# Stepwise changes to a nanobody against a Helicobacter beta-lactamase

The target is beta-lactamase from Helicobacter sp. MIT 01-3238, possibly a single domain of it.

Target sequence: MLEKACNDKKDKEIQAATCNVLGGVYLKGKGIFGAGKGVYQNYKKAYEYFKKSCDEIEAQNSQFGCFHLGYLHAQGKGTRQNSYLAKEYYGKACDMGNQGACNIYKDMQ

Starting nanobody, numbered sequentially along the chain: EVQLVESGGGLVQPGGSLRLSCAASGFTSSIAAMAWFRQAPGKEREFVAESVLGFILNYGASVVGRFTMSRDDSKNTVYLQMNSLRAEDTAVYYCAALSLRNPTFDYDYWGQGTLVTVSS

Predicted complex (target, then binder):
């Protein structure tokens, strides 16, 4: 269900939001749902789903995918640590109205 | 900072119904999900229901078909309609919120809880 919605391009807001949730599922290694029906933690899959969310530039929900990509680059999770890329993704999320990303971006040099 | 206030708990007979409310205040624009959890004495906290992005609803196996979660965005409030209540539903029910600013996707904001007692 979640994977189908994340790949369905008919509603960009739903697609961006759902891909972000799937990224979170793989980041935690269990479902956000709290029901315990999870997957093994996989930072590379988390990265891929957050990137799908971030790349939906027409969707406001893509700001959250971009925010989480900034986090993964900052921490070196699913990718080599890179502060310049982290700042770029936080800046992208900030431009989309993500206040948390704006605050982080402002503090980065 | 998000504040969550639950209400609507009480004593109810088996087979009865009860509606819980959770009002969110503060910087609520970053909330991606709201959920209900419950904890009975001597047991671990159990997931009950969650509303993700206002349109994805998930329920715990023990309550599916009996409990319904809904949301009033104009009031930043979520509800838990509990029908066909059983003794094993007796617990303190907690409202929780997940912020999209949270890089670990954990529920970080919690209310103080509201007690539901199902007893004859």
């Amino acid at each position: 269900m979640l994977e189908k919605a994340c790949n369905d391009k008919k509603d960009k807001e739903i697609q961006a939001a759902t891909c972000n949730v799937l990224g979170g599922v793989y980041l935690k290694g269990k479902g956000i749902f709290g029901a315990g029906k999870g997957v093994y933690q996989n930072y590379k899959k988390a990265y891929e789903y957050f990137k799908k969310s971030c790349d939906e530039i027409e969707a406001q929900n893509s700001q959250f995918g971009c925010f989480h990509l900034g986090y993964l680059h900052a921490q070196g999770k699913g990718t080599r640590q890179n502060s310049y890329l982290a700042k770029e993704y936080y800046g992208k999320a900030c431009d989309m109205g993500n206040q948390g990303a704006c605050n982080i971006y402002k503090d980065m040099q | 900072e998000v504040q969550l206030v639950e209400s609507g708990g009480g004593l109810v007979q088996p087979g009865g119904s009860l509606r819980l409310s959770c009002a969110a205040s503060g910087f609520t624009s970053s909330i991606a999900a709201m959920a209900w959890f419950r904890q009975a004495p001597g047991k671990e906290r159990e997931f009950v229901a969650e509303s993700v992005l206002g349109f994805i609803l998930n329920y715990g196996a023990s309550v599916v078909g009996r409990f319904t979660m809904s949301r009033d965005d104009s009031k930043n409030t979520v509800y838990l309609q509990m029908n066909s209540l059983r003794a094993e539903d007796t617990a303190v029910y907690y409202c929780a919120a997940l912020s999209l600013r949270n890089p670990t996707f954990d529920y970080d904001y919690w209310g103080q809880g509201t007690l539901v007692t199902v007893s004859s």

All structures and outcomes here come from computation, and none has been measured in an experiment.

## 1. R101Q

R101Q, in CDR3, ranks far better than the starting design and becomes the running best. With Arg101, the binder has no reliably predicted position on the target. Gln101 lies against target Phe64 and Phe67 and hydrogen-bonds to target Asn98. A shorter, uncharged side chain probably suits this aromatic patch better than arginine does.

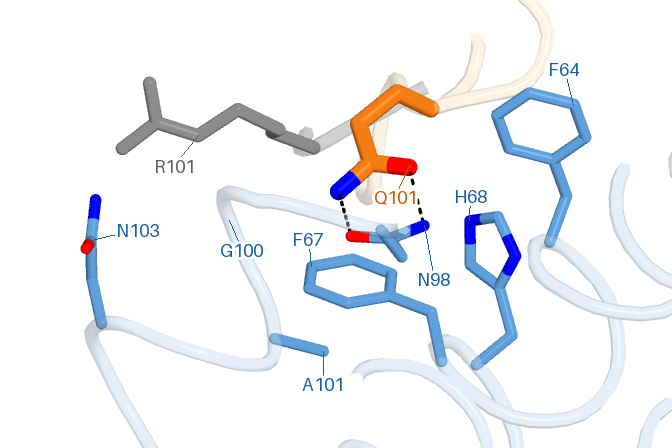
R101Q near target Phe64, Phe67 and Asn98, with the old side chain gray, the new one orange and target residues blue. Only one of the repeated predictions is pictured each time, with dashes for its possible hydrogen bonds; some don't hold up in repeat predictions, and the text doesn't count them.

## 2. Q101W and Y107L

Q101W with Y107L is strongly disfavored by the calculation and is discarded. Trp101 keeps target Phe64 but loses Phe67 and the Asn98 hydrogen bond, while Leu107 gives up tyrosine's faint contact with target Ile32 and Phe33. Target Phe33 also leaves binder Val52 for binder Ala35 and Phe37, suggesting a shifted interface. Either change could be responsible.

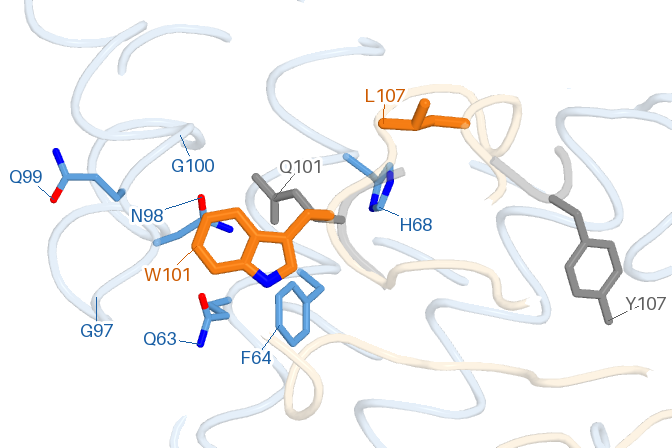
Q101W and Y107L, with target Phe64, His68 and Asn98 drawn.

## 3. A33G

A33G, in CDR1, leaves the ranking about level and is not kept. Binder Ala33 only grazes target Phe33, so its methyl group apparently contributes little. Elsewhere, the binder gains a backbone hydrogen bond to target His68, but loses one to Lys28 along with a contact to Met1.

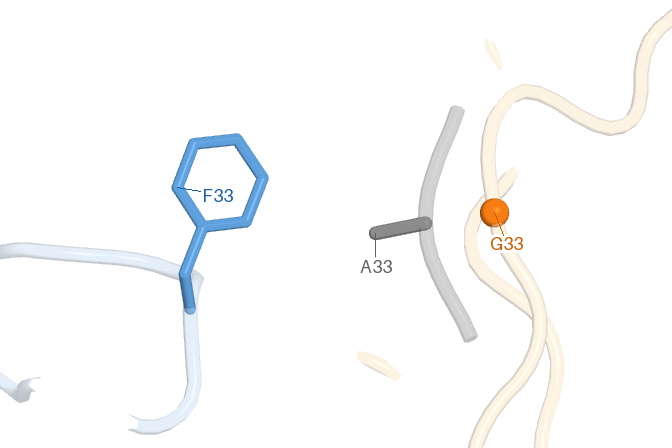
A33G beside target Phe33.

## 4. L53D

Predicted affinity is far lower with L53D, and the running best stands. Leu53, in CDR2, rests on target Ala17, Thr18 and Val21, whereas the aspartate variant cannot be placed on the target with confidence. Burying a carboxylate against this largely nonpolar helix face is probably costly.

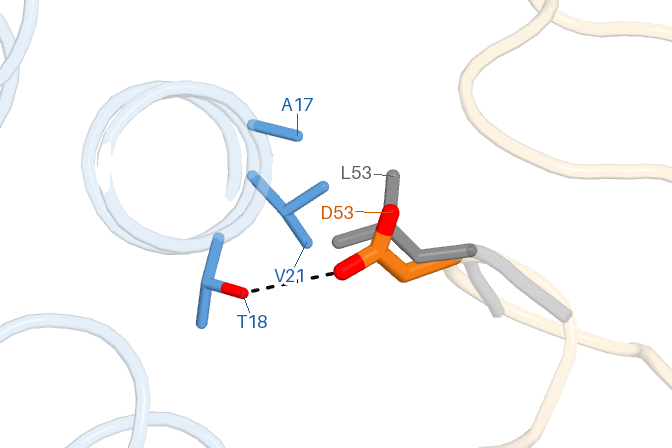
L53D with target Ala17, Thr18 and Val21.

## 5. Q101G

Q101G ranks worse and is dropped. Glycine only brushes target Phe64, Phe67 and His68, and the hydrogen bond to Asn98 disappears. Binder Pro103 and Phe105 pick up target Phe67 and Leu27, respectively, but this apparently does not make up for the missing side chain.

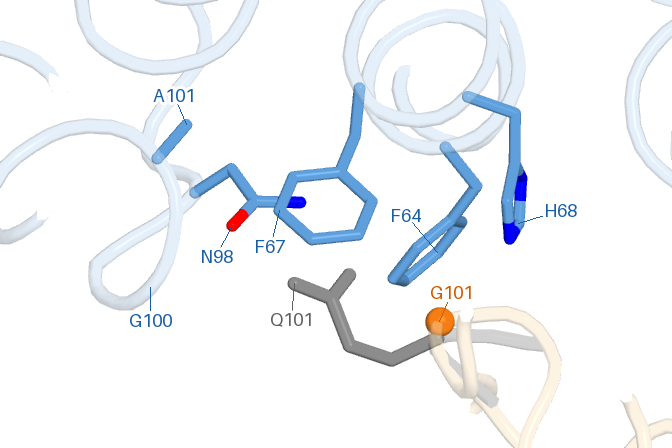
Q101G near target Phe64, Phe67, His68 and Asn98.

## 6. L53V

The calculation is essentially indifferent to L53V, so Leu53 stays. Valine retains target Ala17 but no longer reaches Thr18 or Val21, while binder Phe105 gains target Leu27. Set against the aspartate result, this suggests that nonpolar character matters more than reach at position 53.

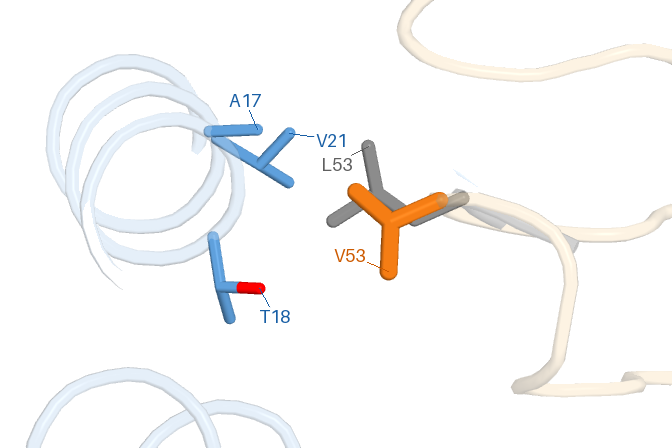
L53V with target Ala17, Thr18 and Val21.

## 7. S30K

S30K ranks about the same as the running best and is not adopted. Lys30, in CDR1, preserves serine's contact with target Phe64 and adds a hydrogen bond to target Asn61. Such a bond from a flexible side chain may gain little over bonding to water.

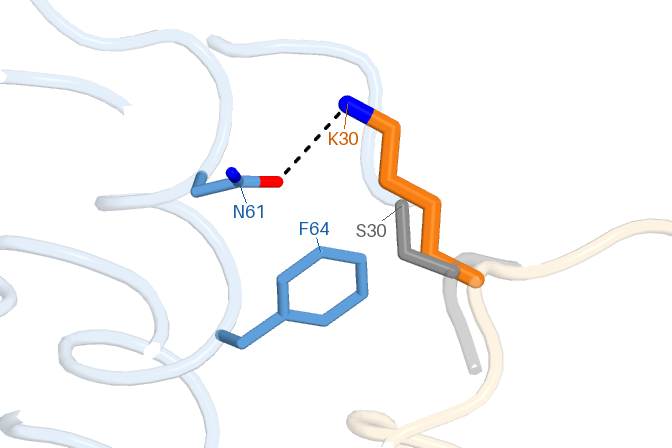
S30K beside target Asn61 and Phe64.

## 8. E50R and L53R

Together, E50R and L53R lower the predicted affinity, and neither is kept. Arg50 still contacts target Phe33, but its hydrogen bond goes to the backbone of that residue instead of Gly34. Arg53 retains only target Val21, and binder Leu100 loses target Ala17 and its backbone bond to Asn20. A charge at position 53 may again be unwelcome, although this step cannot separate the changes.

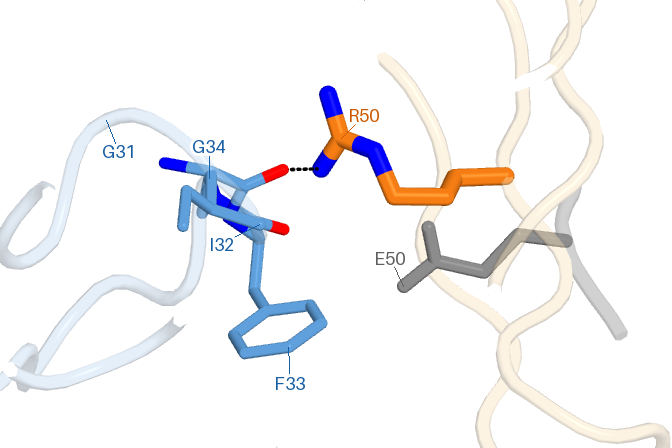
E50R beside target Ile32, Phe33 and Gly34.

## 9. S29N and Q101E

The pair S29N and Q101E is disfavored by the calculation and set aside. Asn29 loses serine's contact with target Phe64 and only skims Asn61. Glu101 keeps target Phe64 but loses Phe67 and the Asn98 bond. Glutamate has nearly glutamine's shape, so its charge is a plausible cause, but S29N may contribute.

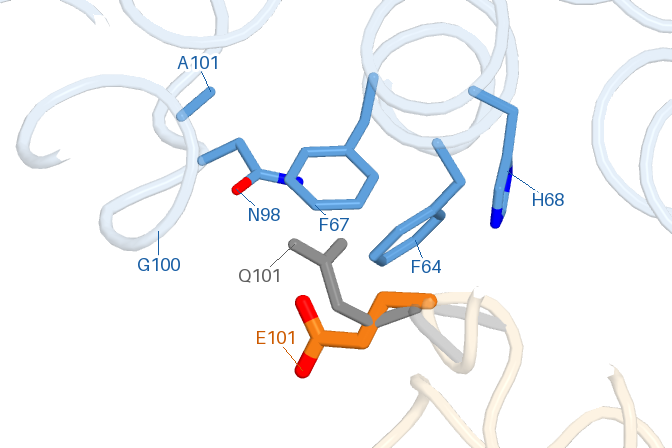
Q101E near target Phe64, Phe67 and Asn98.

## 10. L57K and Q101F

L57K combined with Q101F ranks worse, leaving the running best in place. Binder position 57 makes no consistent target contact with either side chain. Phe101 touches target Phe64 and Asn98 but loses Phe67 and the hydrogen bond, and the binder's backbone bonds to target Asn20 and Lys28 also vanish. A bulky ring may unsettle CDR3, though an indirect effect of Lys57 is not excluded.

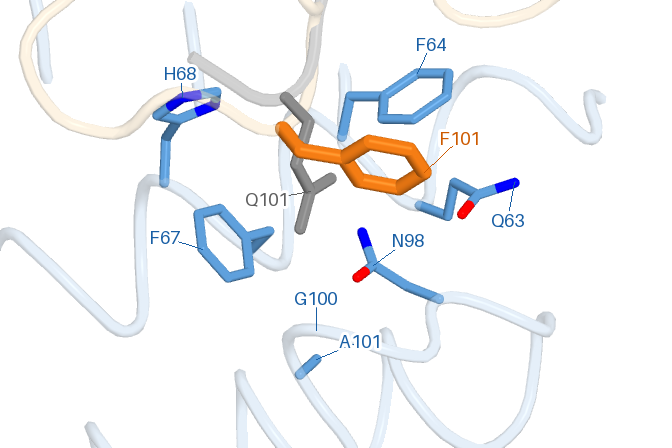
Q101F near target Phe64, Phe67 and Asn98.

## 11. F105Y

Predicted affinity is about unchanged with F105Y, which is not carried forward. Binder Phe105 sits among target Gly24, Ile32, Phe50 and His68, with a backbone bond to Lys28. Tyrosine adds hydrogen bonds to target Asn20 and contacts with Val21 and Lys28, but loses Phe50 and that backbone bond. The gains and losses appear to cancel.

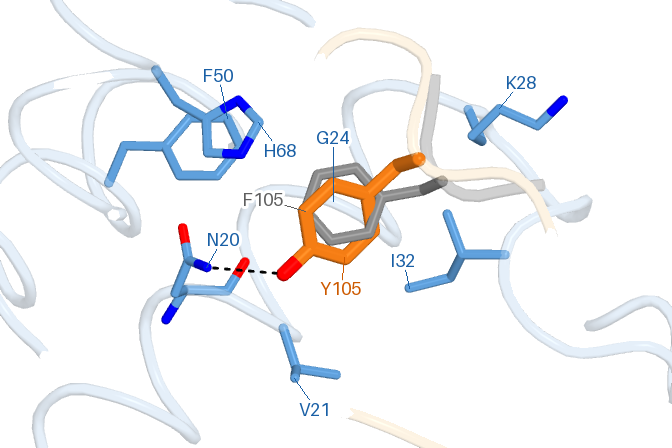
F105Y among target Asn20, Gly24, Lys28, Ile32, Phe50 and His68.

## 12. L100N

L100N makes no clear difference to the ranking, and Leu100 remains. Asparagine loses leucine's packing against target Ala17 and Asn20 but keeps Phe64 and the backbone hydrogen bond to Asn20. That bond needs no particular side chain, which may explain the tolerance.

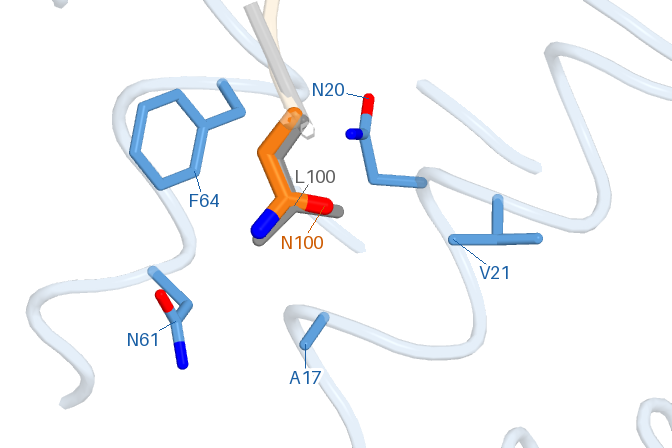
L100N near target Ala17, Asn20 and Phe64.

## 13. S29R

With S29R the design ranks about level, and the change is left out. Arg29 has no lasting target contact, whereas serine touches target Phe64; meanwhile binder Phe105 gains target Leu27. The serine contact seems dispensable, which points tentatively to Q101E as the costlier change in step 9.

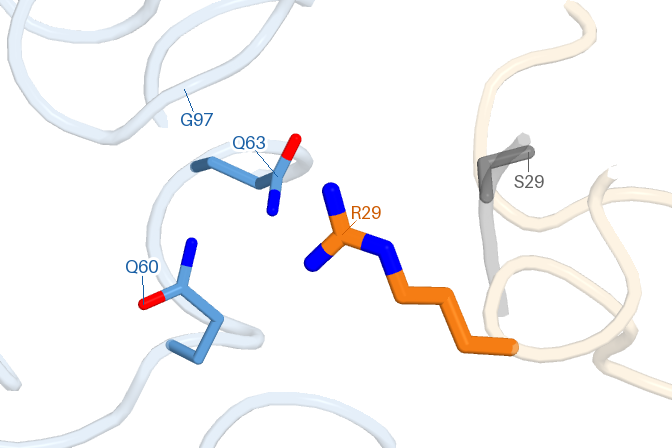
S29R with target Gln60, Gln63 and Gly97, the old binder laid onto the new pose.

## 14. P103L

P103L is favored by the calculation and joins R101Q in the running best. Pro103, in CDR3, makes only glancing contact with target Leu27 and His68. Leucine settles against target Phe67 and Tyr71. Its longer nonpolar side chain probably helps by covering these aromatic rings, and removing proline may also free the loop.

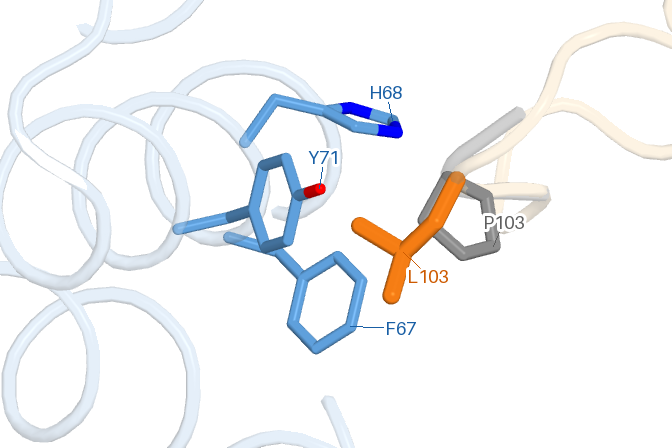
P103L beside target Phe67, His68 and Tyr71.

## 15. V52K

Predicted affinity falls with V52K, so Val52 is retained. This CDR2 valine lies against target Phe33, while lysine finds no stable partner on the target. The likely cost is the loss of a compact nonpolar neighbor for the ring.

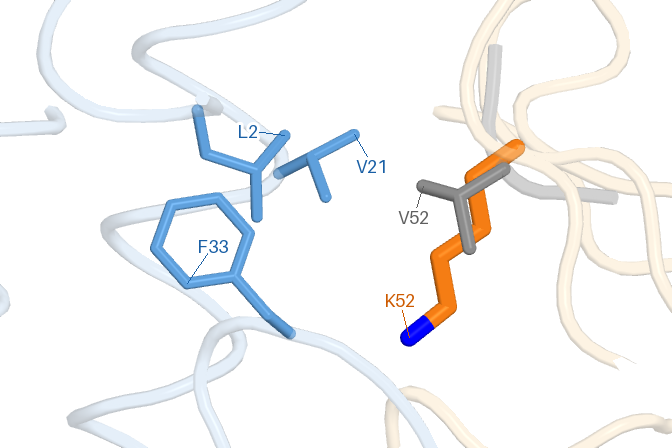
V52K near target Leu2, Val21 and Phe33.

## 16. L100M and N102S

L100M with N102S ranks better, and both enter the running best. Met100 reproduces leucine's contacts with target Ala17, Asn20 and Phe64, including the backbone bond to Asn20, and Ser102 keeps the backbone bond to target His68. Elsewhere, binder Ala33 closes on target Phe33, and binder Asn58 replaces Phe47 against target Gly34. These contacts do not clearly explain the gain, and neither change can be credited alone.

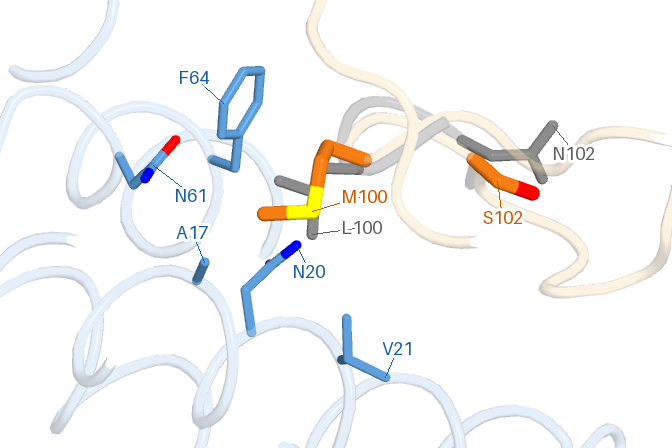
L100M and N102S, with target Ala17, Asn20 and Phe64 drawn.

## 17. V52A and T104N

The calculation disfavors V52A with T104N, and both are discarded. Ala52 still meets target Phe33, and Asn104, like threonine, only grazes target Lys28. Target Gly34 switches back from binder Asn58 to Phe47. Alanine may cover the Phe33 ring less fully, but the contacts leave the cause open.

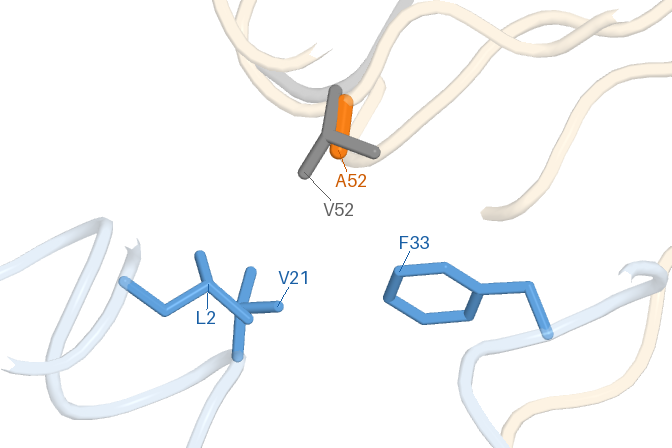
V52A near target Leu2, Val21 and Phe33.

## 18. Q101I

Q101I ranks about even with the running best, which keeps Gln101. Isoleucine contacts both target Phe64 and Phe67 without a hydrogen bond to Asn98, so that bond appears replaceable. Across the variants at position 101, the better-ranked ones share a medium-sized, uncharged side chain that reaches both rings.

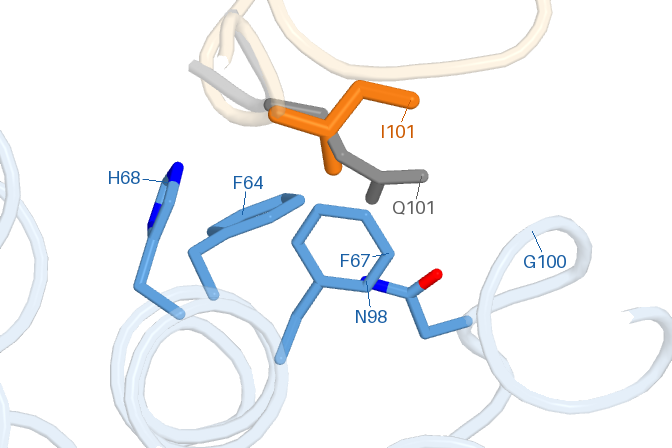
Q101I near target Phe64, Phe67 and Asn98.

## 19. N58S and Y107S

Predicted affinity is lower with N58S and Y107S, and neither is adopted. Ser58 loses target Gly34 and only brushes target Ala35, while Ser107 has no persistent target contact. Target Phe33 moves from binder Glu50 and Val52 to binder Ala35, Phe37 and Ala96, and binder Ser30 loses target Phe64. The Phe33 shift resembles that in step 2, so binder Tyr107 may help position the ring, although it is never changed alone.

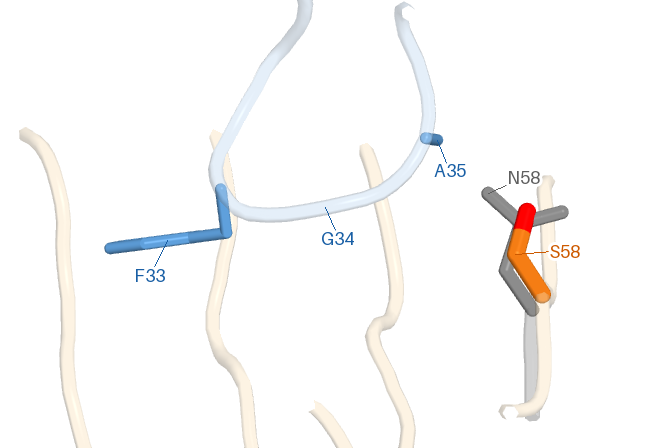
N58S beside target Phe33, Gly34 and Ala35.

## The final design and what the predictions favor

The best design overall comes from step 16 and carries L100M, Q101, S102 and L103 changes in CDR3, introduced as R101Q, P103L and the pair L100M and N102S. It ranks far better than the start, with a confidently predicted interface.

Final sequence: EVQLVESGGGLVQPGGSLRLSCAASGFTSSIAAMAWFRQAPGKEREFVAESVLGFILNYGASVVGRFTMSRDDSKNTVYLQMNSLRAEDTAVYYCAALSMQSLTFDYDYWGQGTLVTVSS

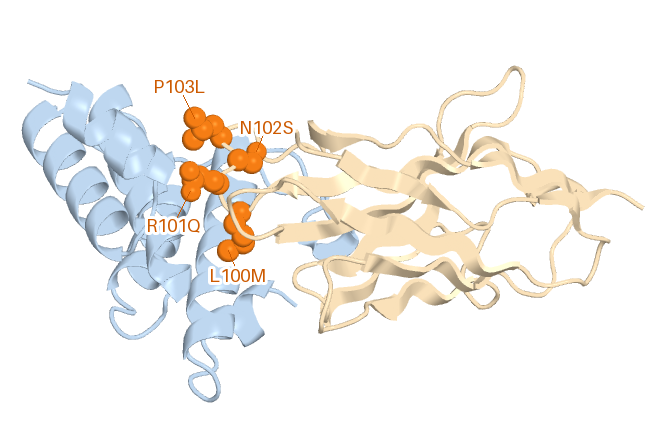
The final complex, with the target pale blue, the binder pale orange and side chains that differ from the start as orange spheres.

The predictions favor a binder that covers the target's aromatic residues with uncharged side chains. Binder position 101 does best with glutamine or isoleucine spanning target Phe64 and Phe67. Leucine is favored over proline at 103, where it rests on target Tyr71 in the final design. Met100 and Ser102, favored as a pair, make backbone hydrogen bonds to target Asn20 and His68. Position 105 accepts phenylalanine or tyrosine against target Gly24, Lys28 and His68, and binder Asp106, never varied, forms a salt bridge with Lys28.

In CDR2, the predictions favor valine at 52 against target Phe33, and leucine or valine at 53 against the helix bearing target Ala17. Binder Glu50 also contacts target Phe33 and bonds to the Gly34 backbone. Binder Phe55 and Ile56, both untested, extend the nonpolar contact to target Leu2, Ala5 and Ile14.

The clearest things to avoid are arginine or glycine at binder position 101, aspartate at 53 and lysine at 52. Glutamate or a large aromatic at 101, arginine at 53 and replacement of Tyr107 are also suspect, though they rank worse only in paired changes. Added hydrogen bonds from positions 30 and 105 bring no predicted gain.